Engineer: How does a nanobody grip a sheet of exposed hydrophobic side chains bordered by charged and polar ones? The target is a leucine-rich repeat protein from a Planctomycetaceae bacterium.

Target: MTAVLLKGSRVGDETVATLHETPNIEALDLSDTLVTDESLQIIGGMAQLRILFLDRSNVSGVDLSDLGKLTRLQYLGVTVLGLTEDARAELQRQLPEVSISDD

Starting nanobody: QVQLQESGGGLVQAGGSLRLSCAASGRLGKNYMVGWFRQAPGKEREFVAAINARVVFMKYVDSVKGRFTISRDNSKNTVYLEMNSLKPEDTAVYYCGAAKRFTLDYPRPEVYDYWGQGTQVTVSS

This is the structural model for those sequences.
Amino acid sequence: MTAVLLKGSRVGDETVATLHETPNIEALDLSDTLVTDESLQIIGGMAQLRILFLDRSNVSGVDLSDLGKLTRLQYLGVTVLGLTEDARAELQRQLPEVSISDD
Amino acid sequence: QVQLQESGGGLVQAGGSLRLSCAASGRLGKNYMVGWFRQAPGKEREFVAAINARVVFMKYVDSVKGRFTISRDNSKNTVYLEMNSLKPEDTAVYYCGAAKRFTLDYPRPEVYDYWGQGTQVTVSS
């Protein structure tokens, strides 16, 4: 399993932009980083991603639809993002099998 | 409160097999982790294997890869550690721990919220 573990670092969207050149990332931990919604389109292109942590990042919880392309996603951590019920329901509709953890 | 109970330990000759069980009571949520750790006398508790309750995620320390298999039975709230080709170096007290949340920090004992009492595994030469 190819994993990129950046939890707790001061990385932001510019670091995520460099990850599109890293093939086959299956797990990405961006918890406690400065990453924002600007990264969601790039993350949505990581087709092999199975496990994603965005907990306590600067990603807002109002529109996660770019992640709907992650057809292999099994787990999404989104605590302390202010995830709206509408955004949760829409992503769950796009990815019925994903476990979305916001607590 | 969650309680964990290990069982299945014992004395076995080198090359033998044992199956450990970690039975959980109480509520752990959907994405809890179970980790097996072991502690030999005079050593710190070290990571052996981990499994997530829902996501397909099984991890092992390198020294046990190919010999140990972690699995779970959701209907019984029980996690198993099948230990084959046992070596004297595997001798330790084996503990199961449970973390309430999925984490990629699974080798660190500090992320586990609950622990069992341990079961002794002794591998003789």
């Amino acid at each position: 399993m190819t994993a990129v573990l950046l939890k707790g670092s001061r990385v932001g969207d510019e670091t995520v932009a460099t990850l599109h050149e890293t093939p086959n990332i299956e797990a990405l931990d961006l918890s406690d980083t400065l990453v924002t919604d600007e990264s969601l389109q790039i993350i949505g292109g990581m087709a092999q991603l199975r496990i994603l942590f965005l907990d306590r990042s600067n990603v807002s919880g109002v529109d996660l639809s770019d992640l709907g392309k992650l057809t292999r996603l099994q787990y999404l951590g989104v605590t302390v993002l202010g995830l709206t019920e509408d955004a949760r329901a829409e992503l769950q509709r796009q990815l019925p099998e994903v476990s979305i953890s916001d607590d | 409160q969650v309680q964990l109970q290990e069982s299945g330990g014992g004395l076995v000759q080198a090359g033998g097999s044992l199956r450990l069980s970690c039975a959980a009571s109480g509520r752990l949520g959907k994405n809890y982790m179970v980790g097996w750790f072991r502690q030999a006398p005079g050593k710190e508790r070290e990571f052996v294997a981990a499994i997530n309750a829902r996501v397909v995620f099984m991890k092992y320390v390198d020294s046990v890869k190919g010999r140990f298999t972690i699995s779970r039975d959701n209907s019984k709230n029980t996690v198993y550690l099948e230990m084959n080709s046992l070596k004297p170096e595997d001798t330790a007290v084996y503990y199961c721990g449970a973390a309430k949340r999925f984490t990629l920090d699974y080798p660190r004992p500090e992320v586990y919220d609950y622990w069992g009492q341990g079961t002794q595994v002794t591998v003789s030469s």

Analyst: Every structure and binding outcome here is predicted, not measured. Numbering is sequential along each chain, without an antibody scheme. The binder's V55 and F57 in CDR2, with F102 and L104 in CDR3, cover the target's L5, I51, F53 and Y75. Polar contacts surround them.

Engineer: What happens with V55→H in CDR2 and D105→S in CDR3?

Analyst: The variant is predicted to bind far worse than the start. V55 lies against target I51, Q74 and Y75, and D105 forms a salt bridge with target K7. Added polarity or lost charge could be responsible, but no reliable pose emerges.

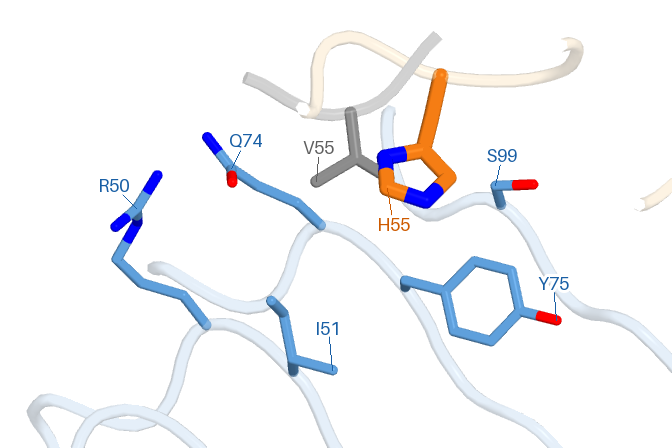
V55→H beside target R50, I51, Q74, Y75 and S99, with the old side chain gray, the new orange and target residues blue. Throughout, dashed lines are the polar contacts of just the one model drawn; the text goes by what most predictions agree on, which may be fewer bonds.

Engineer: And V56→D in CDR2 with R101→H in CDR3?

Analyst: This scores above the start, and both swaps carry forward. D56 keeps the backbone hydrogen bonds to target R50 and Q74, while H101 gives up a salt bridge and only grazes target D103. An acid near R50 may be favorable, but the contacts don't explain the gain.

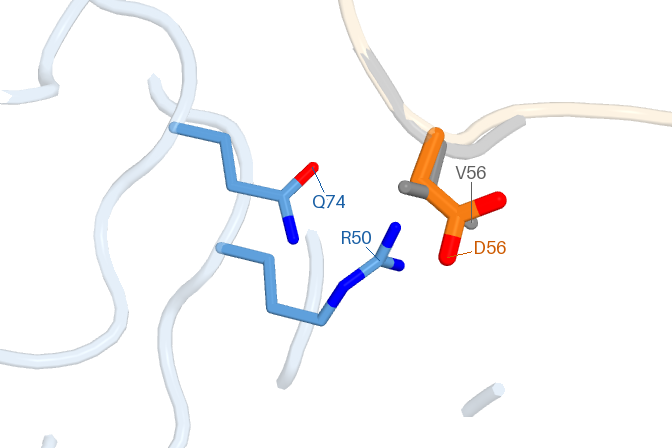
V56→D with target R50 and Q74.

Engineer: What about F57→Y and F102→Y?

Analyst: Binding is far less likely, by the model. F57 rests on target M1 and I51, and F102 on target I51, F53 and Y75. The variant cannot be placed confidently, perhaps because hydroxyls are costly to bury there.

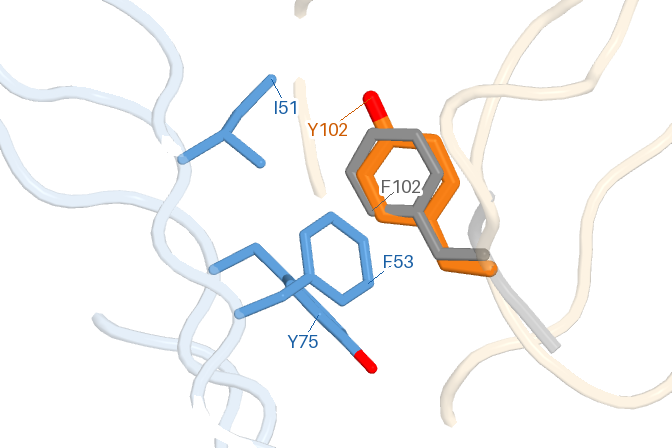
F102→Y with target I51, F53 and Y75.

Engineer: N31→G in CDR1, together with D56→N?

Analyst: That scores far below the best design so far, with an uncertain pose. Glycine removes a side chain that touches target Y75 and hydrogen-bonds to target S99, while asparagine removes the charge near target R50. Either could matter.

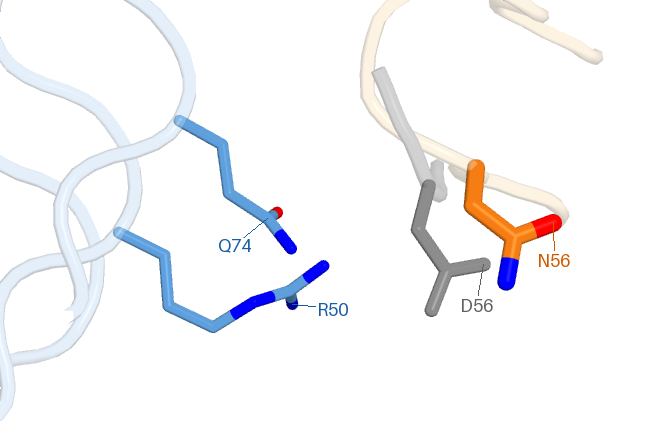
D56→N with target R50 and Q74.

Engineer: How does D105→Y fare alone?

Analyst: It is predicted to strengthen binding, and it stays. The salt bridge gives way to packing against target L5 and K7, and the binder's L104 gains contact with target A27 and I51. Lysine has a long hydrocarbon stem, so a ring may suit this spot better than a charge.

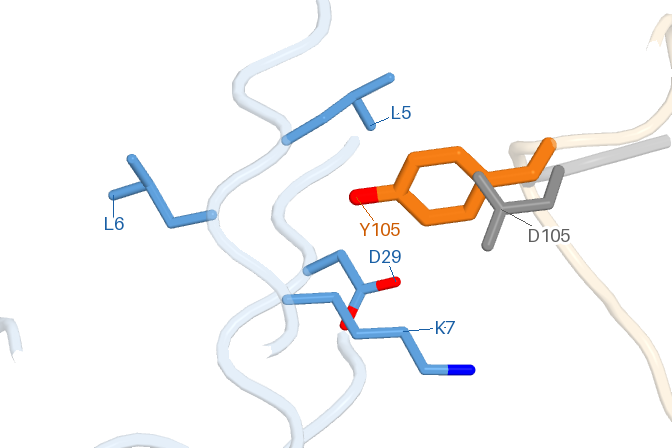
D105→Y with target L5, L6, K7 and D29.

Engineer: What of R54→T in CDR2 with Y105→V?

Analyst: The pair is predicted to bind worse. T54 only brushes target S99, where arginine packs, and V105 has no lasting contact to replace those with target L5 and K7. Valine is probably too short.

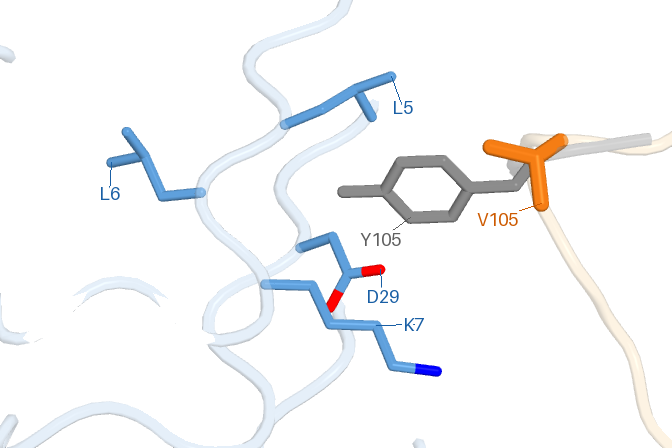
Y105→V with target L5, L6, K7 and D29.

Engineer: And N31→D with F102→I?

Analyst: Predicted binding weakens sharply. D31 keeps asparagine's contacts, but I102 loses target I51, and the binder's V55 loses target Y75. The binder's K30 also comes near target R88, so repulsion may compound the thinner packing.

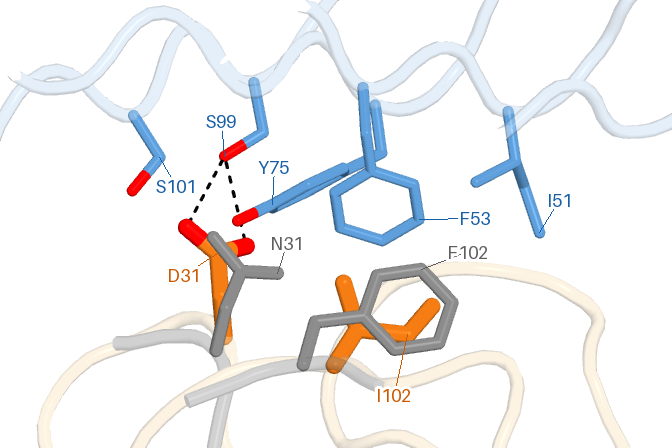
F102→I and N31→D with target I51, F53, Y75, S99 and S101.

Engineer: Suppose the swaps are R54→M and Y105→P?

Analyst: By the model, that variant is far less likely to bind, and its placement is unresolved. Methionine removes the charge beside target S99. Proline removes the ring lying on target L5 and K7 and may distort CDR3.

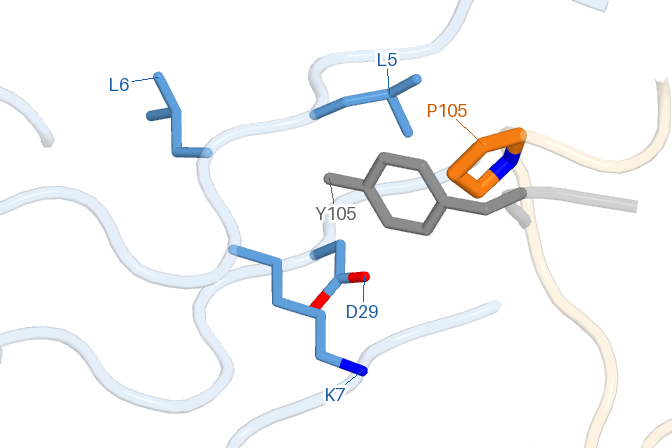
Y105→P with target L5, L6, K7 and D29.

Engineer: What do N31→G and F57→I do?

Analyst: They are predicted to weaken binding greatly, leaving no dependable pose. Glycine cannot supply N31's side-chain contacts with target Y75 and S99, and isoleucine may not span target M1 and I51 as F57 does.

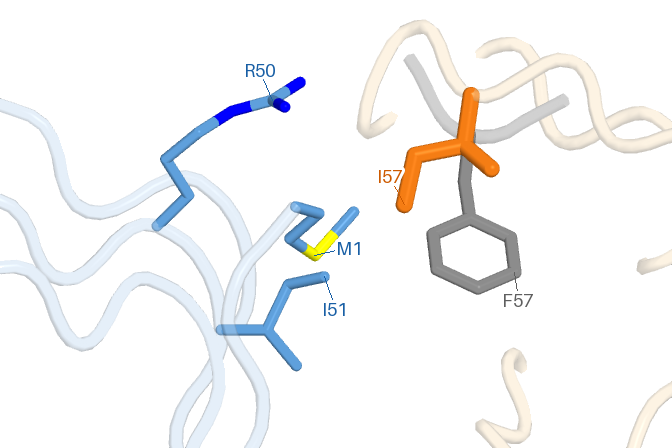
F57→I with target M1, R50 and I51.

Engineer: How about R54→N with L104→S?

Analyst: It scores far below the best design so far, with no settled pose. R54 meets target S99, whereas L104 nestles among target L5, A27, I51 and F53. A small polar serine in that hydrophobic patch is the likelier cause.

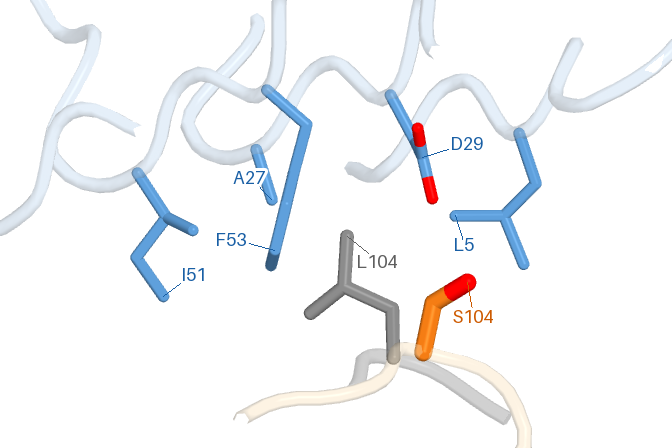
L104→S, laid onto the earlier design's pose, with target L5, A27, D29, I51 and F53.

Engineer: And the CDR3 neighbors F102→W and T103→V?

Analyst: Predicted binding is far worse. T103 only skims target F53, while F102 sits against target I51, F53 and Y75. Tryptophan may be too bulky there, though there is no trustworthy pose to check.

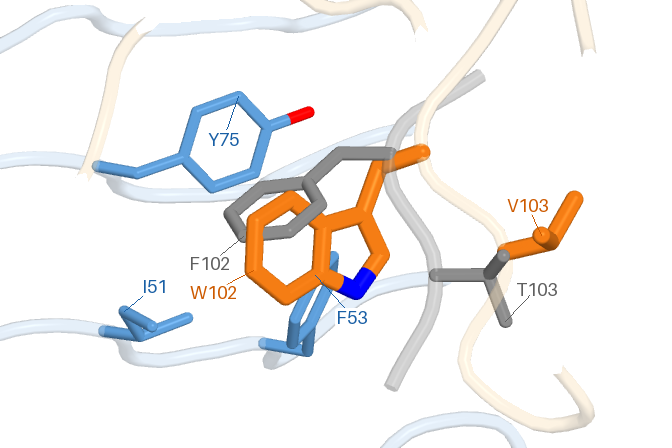
F102→W and T103→V with target I51, F53 and Y75.

Engineer: What comes of R54→H with F102→L?

Analyst: The model makes binding much less likely. Yet H54 still meets target S99, and L102 still meets target I51, F53 and Y75, so the contacts don't explain it. Leucine may fit those aromatic neighbors less closely than a flat ring.

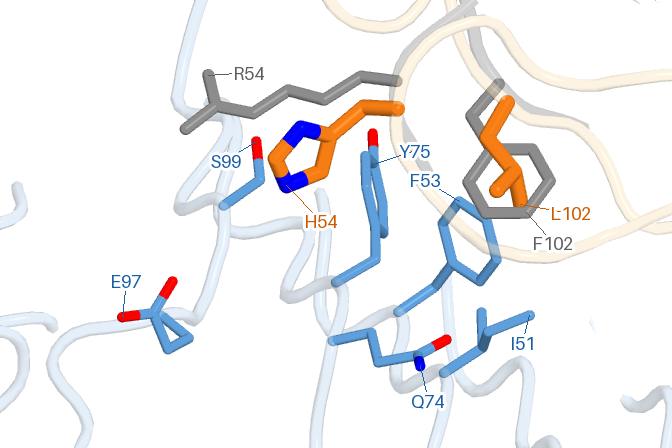
F102→L and R54→H with target I51, F53, Q74, Y75, E97 and S99.

Engineer: And L104→F by itself?

Analyst: That swap is predicted to weaken binding severely, and no convincing pose remains. Leucine's place among target L5, A27, I51 and F53 apparently cannot take a larger, rigid ring, even a hydrophobic one.

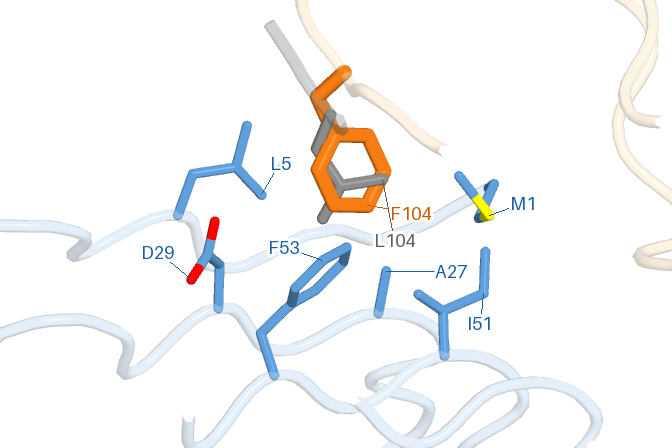
L104→F with target M1, L5, A27, D29, I51 and F53.

Engineer: What about R54→N and M58→T, both in CDR2?

Analyst: This variant is predicted to bind better and becomes the best design so far. N54 touches target S99 more lightly than arginine, and neither residue at 58 holds a target contact. The contacts don't account for the gain, and neither swap can take sole credit.

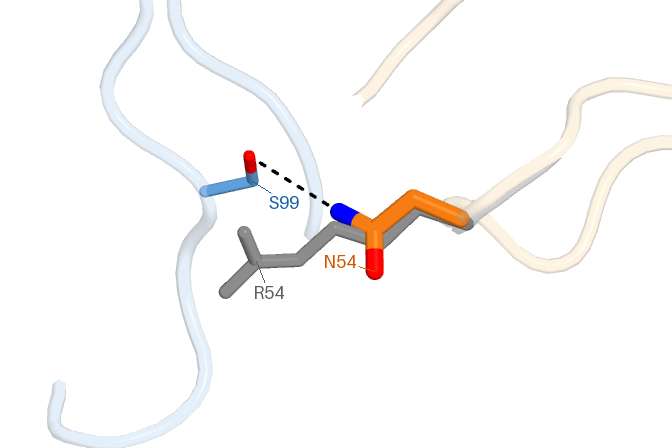
R54→N with target S99.

Engineer: Then D56→G with F57→W?

Analyst: It scores far below that design. G56 loses the backbone hydrogen bond to target R50, and W57 keeps target I51 but loses M1. A more flexible backbone or a bigger ring may shift the loop.

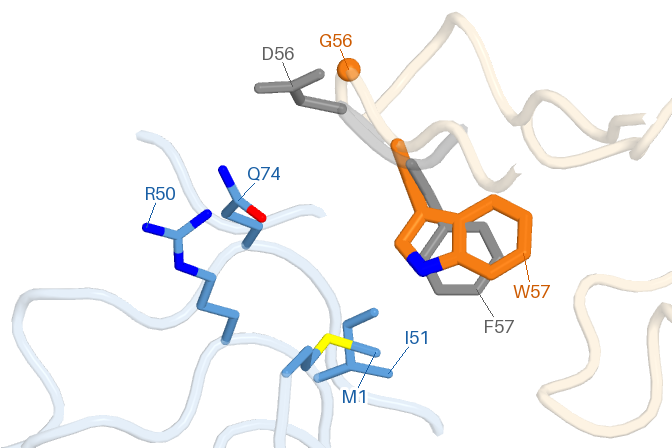
F57→W and D56→G with target M1, R50, I51 and Q74.

Engineer: How do G29→S in CDR1 and A99→G in CDR3 fare?

Analyst: Together they are predicted to bind much worse. Neither position steadily contacts the target before or after, but the binder's Y105 loses a hydrogen bond it now makes to the backbone of target K7. That suggests an indirect effect on loop shape.

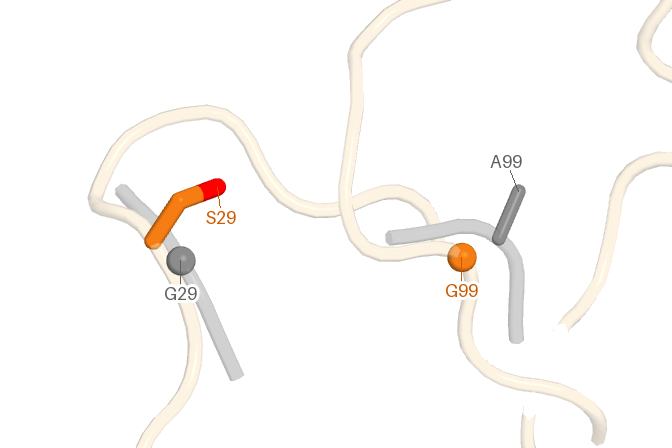
G29→S and A99→G, with no target residue close enough to draw.

Engineer: And K59→N in CDR2 with F102→L?

Analyst: Binding becomes far less likely, by the model. N59 loses a faint touch on target M1, and Y105 loses its hydrogen bond to target K7. L102 keeps phenylalanine's partners, but its presence in both this variant and the R54→H one casts suspicion on it.

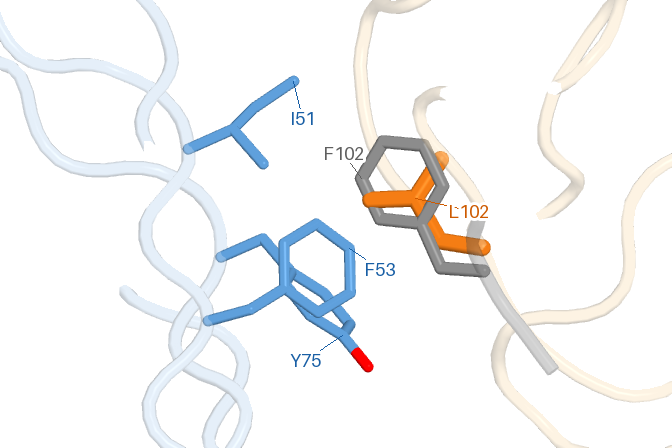
F102→L with target I51, F53 and Y75.

Engineer: What does M33→Q in CDR1 do?

Analyst: It scores about level with the best design so far and is not kept. Neither side chain has a steady target contact, which fits the lack of change.

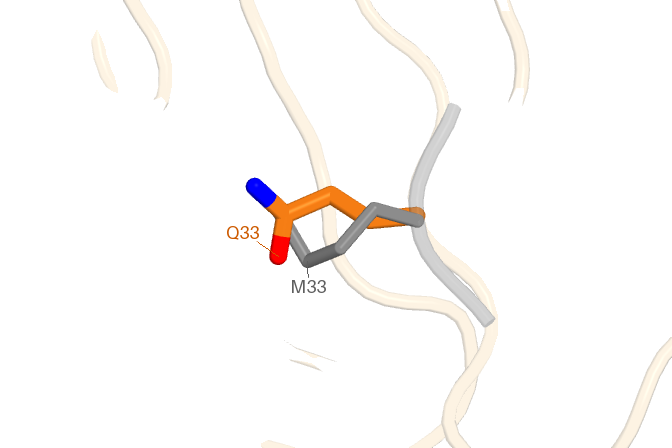
M33→Q, with no target residue close enough to draw.

Engineer: And D56→N with F102→Y?

Analyst: Predicted binding is much weaker, and the pose is uncertain. The charge near target R50 disappears, and a hydroxyl joins the ring facing target I51, F53 and Y75. Their effects cannot be separated.

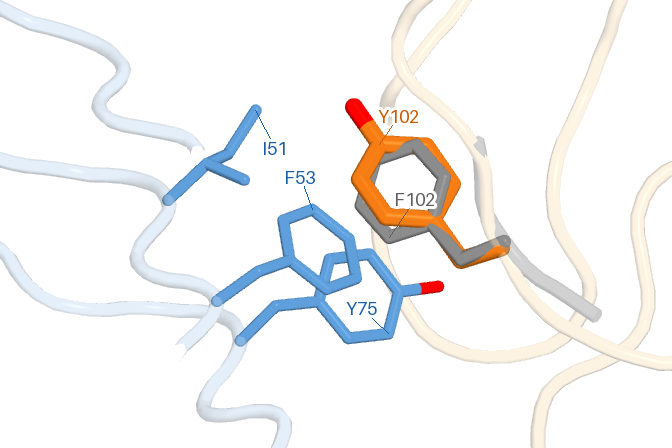
F102→Y with target I51, F53 and Y75.

Engineer: Which design is best overall?

Analyst: The one carrying R54→N, V56→D, M58→T, R101→H and D105→Y. It is predicted to bind far better than the start, with a confidently modelled interface.

Final sequence: QVQLQESGGGLVQAGGSLRLSCAASGRLGKNYMVGWFRQAPGKEREFVAAINANVDFTKYVDSVKGRFTISRDNSKNTVYLEMNSLKPEDTAVYYCGAAKHFTLYYPRPEVYDYWGQGTQVTVSS

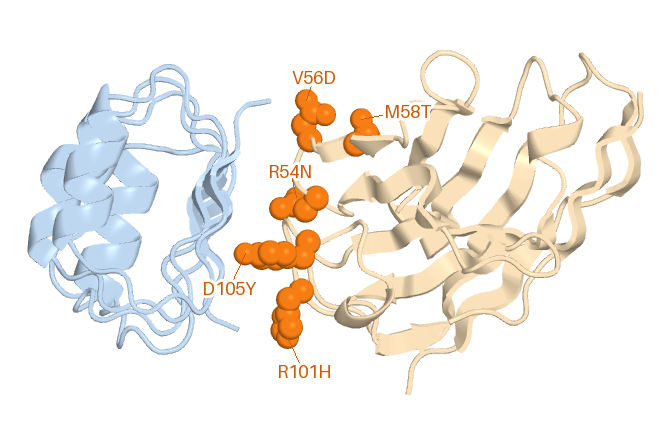
The final complex, with the target pale blue, the binder pale orange and side chains that differ from the start as orange spheres.

Engineer: So what does this target want from a binder?

Analyst: The predictions favor a closely fitted hydrophobic center: phenylalanine at 102 on target I51, F53 and Y75, leucine at 104 among target L5, A27, I51 and F53, phenylalanine at 57 on target M1 and I51, and valine at 55 against target Q74 and Y75. At 105, they prefer tyrosine along target L5 and K7 to a salt-bridging aspartate. Around the rim, the favored design has N31 hydrogen-bonded to target S99, D56 making a backbone hydrogen bond with target R50, and H101 against target D103.

They disfavor resizing the central side chains or making them polar, removing the ring at 105, and introducing glycine into the loops. The evidence is most direct for tyrosine at 105 and against phenylalanine at 104, since the other preferences rest on paired swaps.